Mutating a minibinder against a Xenorhabdus AMP-binding protein

Target, an AMP-binding protein from Xenorhabdus: TLTYRQLNQRANQLAAVIRQYSLQADTPIALYLDRSLEMVISMLAVLKAGGAYVPISPAYPAERVQFMLADTAAPCVVTQQRHLTTLTEYAQALAEPPILLAADNPAITKNQPVENPVSINKPADL

Starting binder: NDDFVFDYDDPESRREIREIILELAREKFEALKELASEGDSRFLERVIRNYRRIRRSLRERFR

Predicted structure:
Amino acid sequence: TLTYRQLNQRANQLAAVIRQYSLQADTPIALYLDRSLEMVISMLAVLKAGGAYVPISPAYPAERVQFMLADTAAPCVVTQQRHLTTLTEYAQALAEPPILLAADNPAITKNQPVENPVSINKPADL
Amino acid sequence: NDDFVFDYDDPESRREIREIILELAREKFEALKELASEGDSRFLERVIRNYRRIRRSLRERFR
Repeated sequence: TLTYRQLNQRANQLAAVIRQYSLQADTPIALYLDRSLEMVISMLAVLKAGGAYVPISPAYPAERVQFMLADTAAPCVVTQQRHLTTLTEYAQALAEPPILLAADNPAITKNQPVENPVSINKPADL
Repeated sequence: NDDFVFDYDDPESRREIREIILELAREKFEALKELASEGDSRFLERVIRNYRRIRRSLRERFR
């Protein structure tokens, strides 16, 4: 469990990472996550970064996931460490493989700002 | 209150976070709509489509 403050801070840090790969408003960002705290953090982070989130369920069949990744052409996929091997395998078939960001890996977000992002969205109460 | 505990397994926590996510999505939608008023109808279509996708995802994932 986390406090809502901690939740917001983690989302802000992840949003800063996502913004490094999504320089235009409404850039598609794929979310490949089990239902979890990480899913919540990641949904918040994509919105805070100004991206268009595109959910891809890990429960979908491989062919469906592969089609969605190709069709979406997202510059990055926010996921979890347990899915990295699977997504790396899927990405090998793509002309432009996305960057894979594991939301549950603290190394991805350490040293990123915890404050709400300024330039794209203003979250109401987080 | 930012100091309250969020528990993903608690339905009230899920309901609260769903509303927070929806509010962020609404704020994003309104800001992008204002940007689109400068004449780019393709951009506005994408913004509306994504907003509808977010609302559908919230209904399905936070039941």

Every structure and outcome here is predicted; nothing comes from measurement.

1. Does arginine in place of Val47 affect how the binder binds? This valine, in the second helix, only grazes target Asp26. Result: It seems to; predicted binding weakens, and the starting design remains the running best. The variant cannot be placed reliably on the target, so contacts offer no explanation. A long, charged side chain may fit poorly here, even beside an acidic residue.

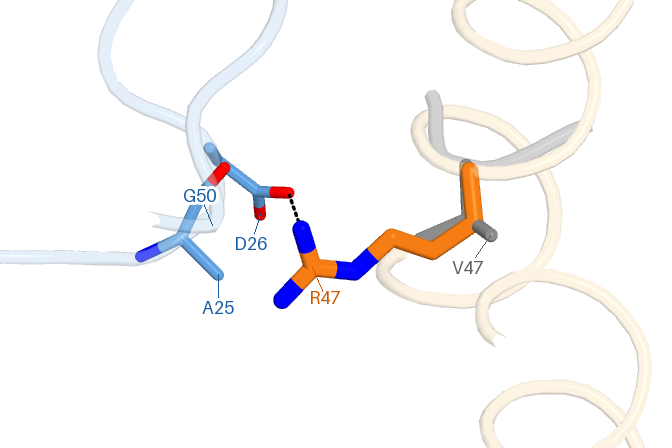
Arginine in place of Val47, with the old side chain gray, the new one orange, and target Ala25, Asp26 and Gly50 blue. Throughout, dashed lines are the polar contacts of just the one model drawn; the description keeps to bonds found in a majority of the models.

2. Does a variant with leucine in place of Ile21 and tyrosine in place of Leu32 hold the target more tightly? Both sit in the first helix, Ile21 against target Met43 and Leu44, and Leu32 against target Asp26. Result: Seemingly yes; predicted binding improves greatly, and both mutations enter the running best. Leu21 keeps the same partners. Tyr32 lies against target Ala25, Asp26 and Gly50 and hydrogen-bonds to the Gly50 backbone, while binder Asn50 gains hydrogen bonds to target Asp26. The ring and hydroxyl plausibly secure these target loops, though this round cannot separate the two mutations.

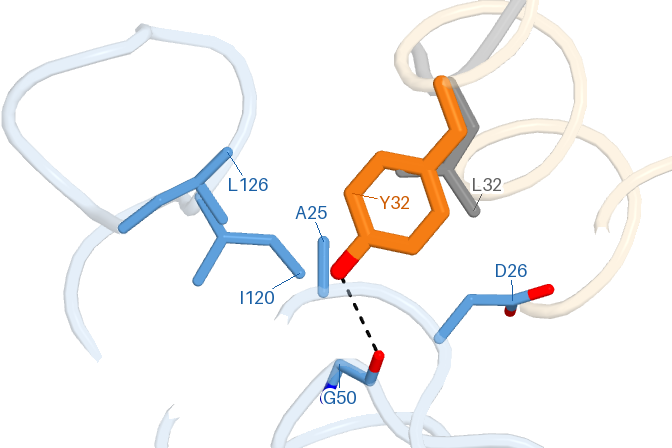
Tyrosine in place of Leu32, with target Ala25, Asp26, Gly50, Ile120 and Leu126.

3. If I introduce tyrosine in place of Phe6 and glutamate in place of Leu21, does binding go down? Phe6, in the binder's opening loop, pairs backbones with target Leu2 and touches target Leu7, Leu37 and Val40. Leu21 rests on target Met43 and Leu44. Result: Yes, predicted binding drops sharply, and neither mutation is kept. No dependable arrangement of the complex emerges. Both mutations bring polar groups to an oily surface, where burying them is probably costly.

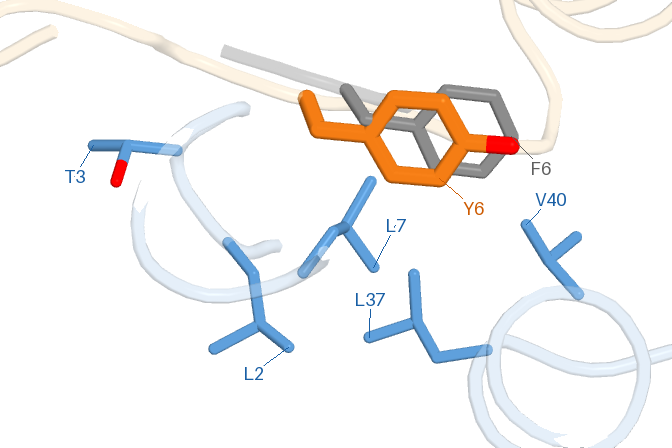
Tyrosine in place of Phe6, laid onto the earlier design's pose, with target Leu2, Thr3, Leu7, Leu37 and Val40.

4. Is a variant with isoleucine in place of Val47 and proline in place of Arg63 going to bind worse? Val47 now rests against target Asp26, while Arg63, at the binder's end, has no lasting contact. Result: No, it is predicted to bind better and becomes the running best. Ile47 still touches target Asp26, and Pro63 has no steady partner. Binder Asp2 regains a backbone hydrogen bond with target Arg5, and binder Arg61 reaches target Pro55. Isoleucine may fill the space better, but either mutation could be responsible.

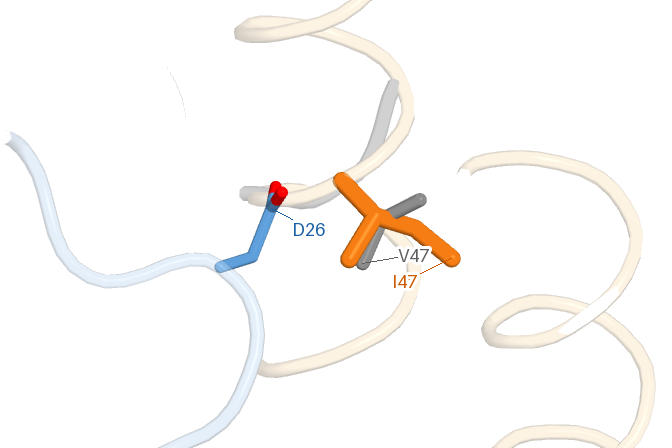
Isoleucine in place of Val47, with target Asp26.

5. Does binding rise with histidine in place of Asn50? This second-helix asparagine hydrogen-bonds to both the backbone and side chain of target Asp26 and touches target Ala52. Result: No, predicted binding falls steeply, so Asn50 stays. His50 keeps only the Ala52 contact, and the salt bridge to target Asp26 passes from binder Lys28 to binder Arg46. The bulkier ring probably cannot reproduce the hydrogen-bonding geometry of the small amide.

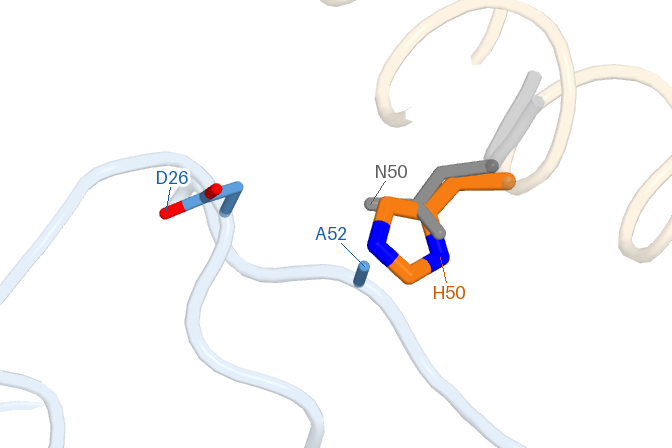
Histidine in place of Asn50, with target Asp26 and Ala52.

6. Should glutamine in place of Lys28 and leucine in place of Tyr32 be carried forward? Lys28, in the first helix, forms a salt bridge with target Asp26 and touches target Gly50 and Gly51. Tyr32 spans target Ala25, Asp26 and Gly50. Result: No; the pair is predicted to undermine binding severely. Gln28 hydrogen-bonds to both glycine backbones but loses the salt bridge. Leu32 touches target Asp26 and Asn121, without tyrosine's hydrogen bond to Gly50. Losing the charge, the ring or both could explain the decline.

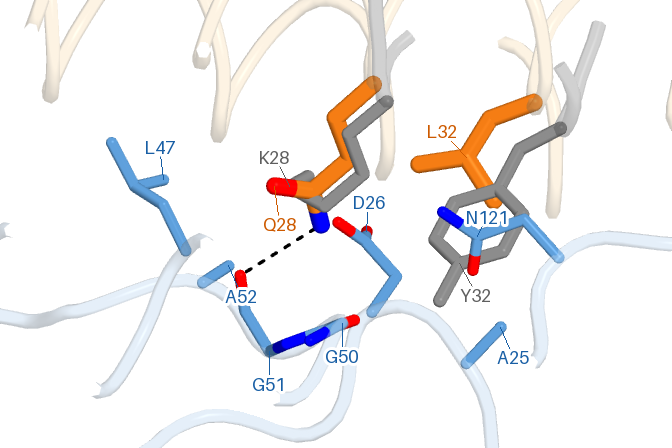
Glutamine in place of Lys28 and leucine in place of Tyr32, with target Ala25, Asp26, Leu47, Gly50, Gly51, Ala52 and Asn121.

7. Do lysine in place of Ile17 and proline in place of Ala25, both in the binder's first helix, affect binding? The old residues touch target Val40 and Leu47, respectively. Result: They seem to; predicted binding weakens greatly, and both are dropped. The variant's position is too uncertain to assign contacts. Lysine brings charge to a hydrophobic patch and proline tends to break helices, so either may be harmful.

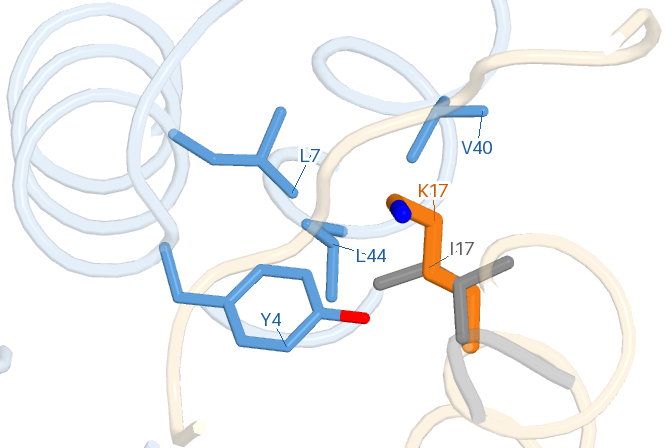
Lysine in place of Ile17, laid onto the earlier design's pose, with target Tyr4, Leu7, Val40 and Leu44.

8. Does the binder hold on more tightly with serine in place of Asn50? The asparagine bonds to the backbone and side chain of target Asp26 and meets target Ala52. Result: Seemingly not; its predicted grip loosens greatly, and the running best stands. Ser50 bonds to the Asp26 side chain but misses its backbone and Ala52. Binder Arg53 also loses its bond to the backbone of target Tyr53. Serine is polar, but apparently too short to do asparagine's whole job.

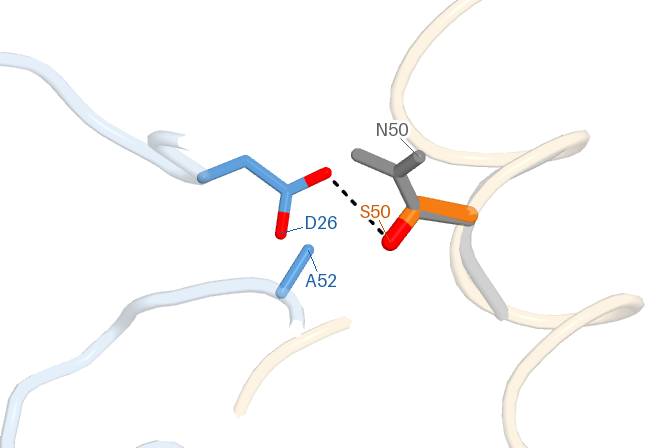
Serine in place of Asn50, with target Asp26 and Ala52.

9. If I introduce only leucine in place of Tyr32, does binding go down? The tyrosine covers target Ala25, Asp26 and Gly50 and bonds to the Gly50 backbone. Result: Yes, predicted binding drops sharply, so Tyr32 stays. Leu32 touches only target Asp26, and binder Phe43, Arg46 and Asn50 each lose a contact with target Ala25 or Asp26. This isolates tyrosine's contribution and suggests that it also steadies its neighbors on that target loop.

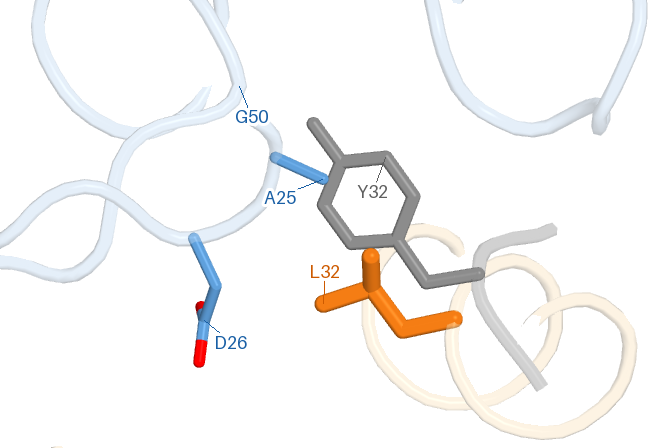
Leucine in place of Tyr32, with target Ala25, Asp26 and Gly50.

10. Is a variant with glutamate in place of Asp2 going to bind worse? In the opening loop, Asp2 makes backbone hydrogen bonds with target Tyr4 and Arg5 and leans on that arginine. Result: No, it is predicted to bind better, and Glu2 joins the running best. It keeps those contacts and adds a salt bridge to target Arg5. The longer side chain may sit more comfortably here than aspartate, though the new bridge need not be the cause.

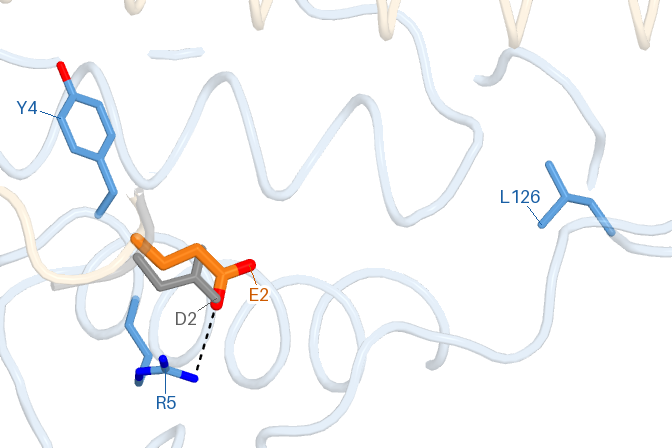
Glutamate in place of Asp2, with target Tyr4, Arg5 and Leu126.

11. Does binding rise with alanine in place of Leu21 and leucine in place of Tyr32? Leu21 sits on target Met43 and Leu44, and Tyr32 on target Ala25, Asp26 and Gly50. Result: No, predicted binding falls steeply, and neither is kept. Ala21 merely brushes target Leu44 and Leu47, while Leu32 loses target Gly50. Alanine probably leaves a gap, but Leu32 alone already causes a large predicted loss, so alanine's share is unknown.

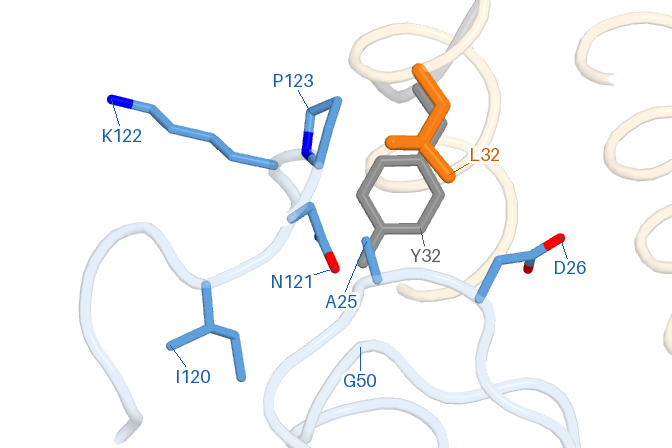
Leucine in place of Tyr32, with target Ala25, Asp26, Gly50, Ile120, Asn121, Lys122 and Pro123.

12. Should tyrosine in place of Phe4 and glutamine in place of Leu35 go into the running best? Phe4, in the opening loop, lies against target Tyr4 and pairs with its backbone. Leu35, in the first helix, touches target Lys122 and Pro123. Result: No; together they are predicted to undermine binding. The new tyrosine preserves phenylalanine's contacts, but Gln35 finds no steady partner, and contacts around target Asp26 rearrange. Lost nonpolar packing at position 35 is a plausible cause, though it is not isolated.

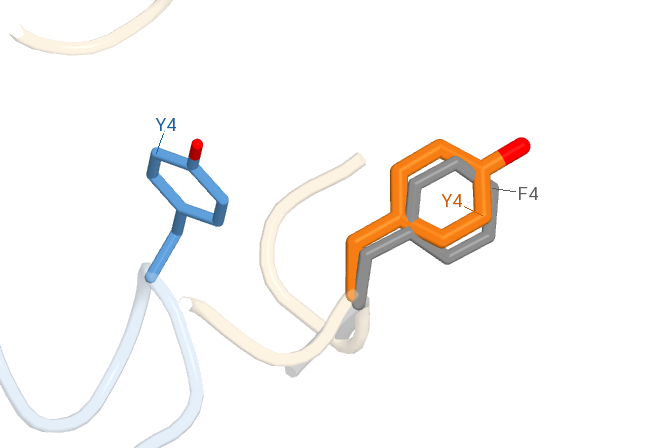
Tyrosine in place of binder Phe4, with the target's Tyr4.

13. Do serine in place of Asp7 and isoleucine in place of Tyr32 affect binding? Asp7, in the opening loop, touches target Thr1, and Tyr32 meets target Ala25, Asp26 and Gly50. Result: They seem to; predicted binding weakens greatly, and both are discarded. Ser7 hardly reaches target Thr1, while Ile32 keeps target Ala25 and Asp26 but loses Gly50. The resemblance to leucine at this position points toward the missing tyrosine, although serine may contribute.

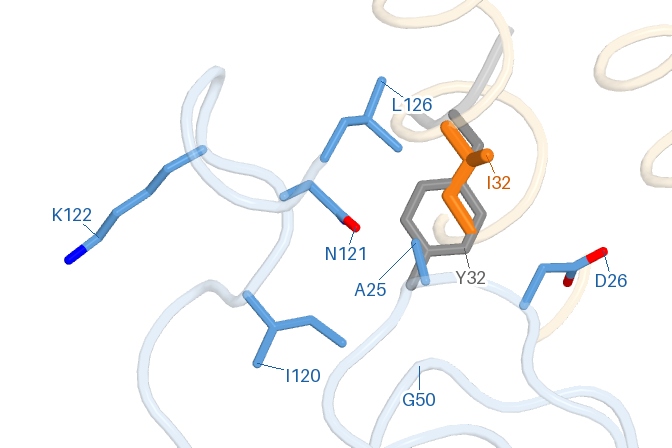
Isoleucine in place of Tyr32, with target Ala25, Asp26, Gly50, Ile120, Asn121, Lys122 and Leu126.

14. Does the binder hold on more tightly with aspartate in place of Glu2 and alanine in place of Arg46? Glu2 pairs backbones with target Tyr4 and Arg5 and forms a salt bridge with the latter. Arg46, in the second helix, hydrogen-bonds to the backbone of target Ala25 and Asp26. Result: Seemingly not; its predicted grip loosens, and the running best stands. Asp2 loses the bridge and the bond to target Tyr4, and Ala46 only skims target Asp26. Undoing round 10 probably costs something, leaving alanine's effect uncertain.

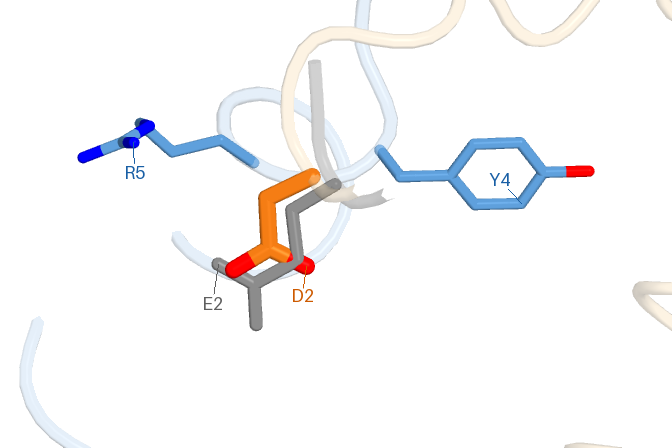
Aspartate in place of Glu2, with target Tyr4 and Arg5.

15. If I introduce valine in place of Glu2, does binding go down? The glutamate has its salt bridge to target Arg5 and backbone bonds with target Tyr4 and Arg5. Result: No, predicted binding holds about steady, and the running best keeps Glu2. Val2 lacks the bridge but retains the other contacts, while binder Glu16 settles against target Tyr4. The charge thus appears dispensable, and supporting the backbone pairing may matter more.

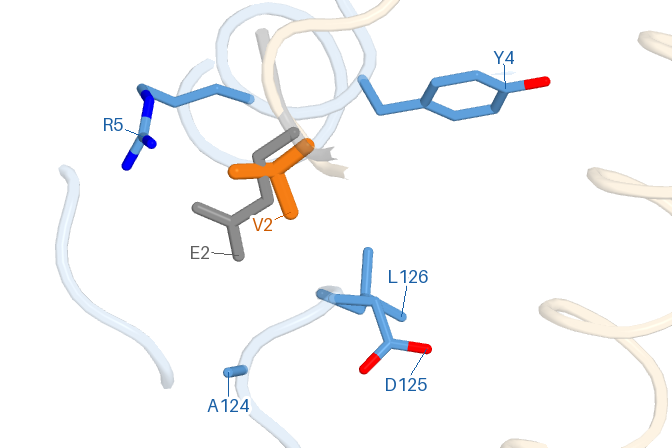
Valine in place of Glu2, with target Tyr4, Arg5, Ala124, Asp125 and Leu126.

16. Is a variant with tyrosine in place of Ile17 going to bind worse? This first-helix isoleucine rests on target Val40. Result: Yes, it is predicted to bind far worse, so Ile17 stays. Tyr17 touches target Leu7 and Val40 and bonds to the Val40 backbone, but binder Glu2 loses its backbone pairing with target Tyr4 and Arg5. The large ring may gain local contacts at the price of displacing the opening loop.

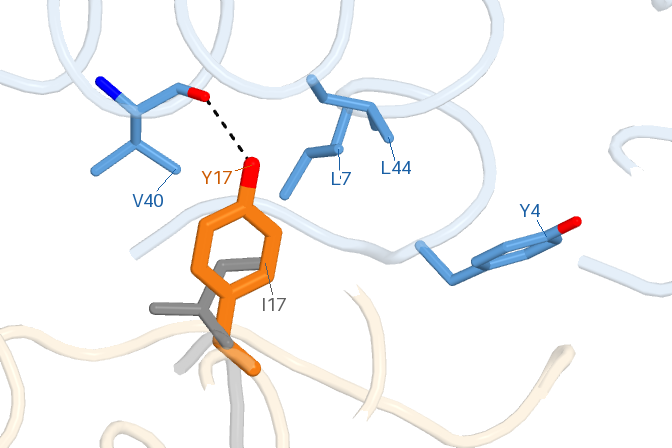
Tyrosine in place of Ile17, with target Tyr4, Leu7, Val40 and Leu44.

17. Does binding rise with methionine in place of Leu35 and arginine in place of Asn50? Leu35 touches target Lys122 and Pro123, while Asn50 engages target Asp26 and Ala52. Result: No, predicted binding falls steeply, and neither is kept. Met35 makes no lasting contact. Arg50 keeps both partners and forms a salt bridge with target Asp26, yet binder Arg53 and Ile54 lose contacts with target Tyr53 and Ala52, respectively. Arginine's bulk may shift the second helix, though the loss of Leu35 could also matter.

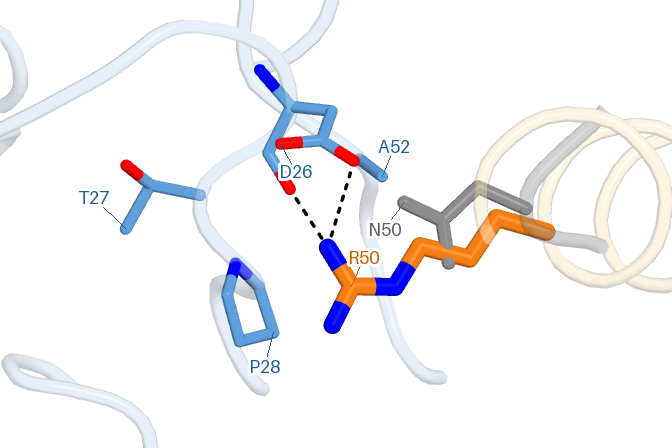
Arginine in place of Asn50, with target Asp26, Thr27, Pro28 and Ala52.

The overall best is the design from round 10, which carries Glu2, Leu21, Tyr32, Ile47 and Pro63. Its interface is modelled with confidence, and it is predicted to bind far better than the start.

Final binder: NEDFVFDYDDPESRREIREILLELAREKFEAYKELASEGDSRFLERIIRNYRRIRRSLRERFP

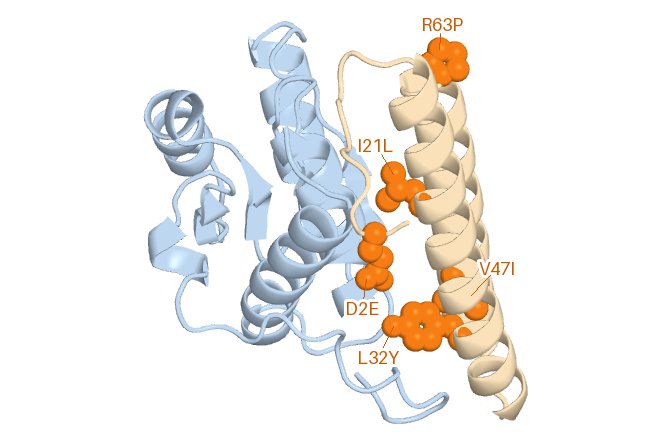
The whole final complex, with the target pale blue, the binder pale orange, and side chains that differ from the start as orange spheres.

The predictions favor a binder that fits closely around target Asp26. The clearest preferences are tyrosine at binder position 32, reaching the backbone of target Gly50, and asparagine at 50, bonding to both the backbone and side chain of Asp26. Binder Lys28, Arg46 and Ile47 surround this site, and Leu35 covers target Lys122 and Pro123, though their individual benefits are not isolated.

Against the hydrophobic surface around target Val40, Met43 and Leu44, the favored design has nonpolar side chains: Phe6, Ile17 and Leu21. Its opening loop pairs backbones with the start of the target chain, where glutamate and valine serve about equally at binder position 2.

The predictions argue against aliphatic replacements for Tyr32, histidine or serine at 50, tyrosine at 17 and arginine at 47. Paired mutations also cast doubt on charges at 17 or 21, proline within the first helix, and arginine at 50. An added hydrogen bond or salt bridge appears to be worth little if other parts of the interface lose their hold.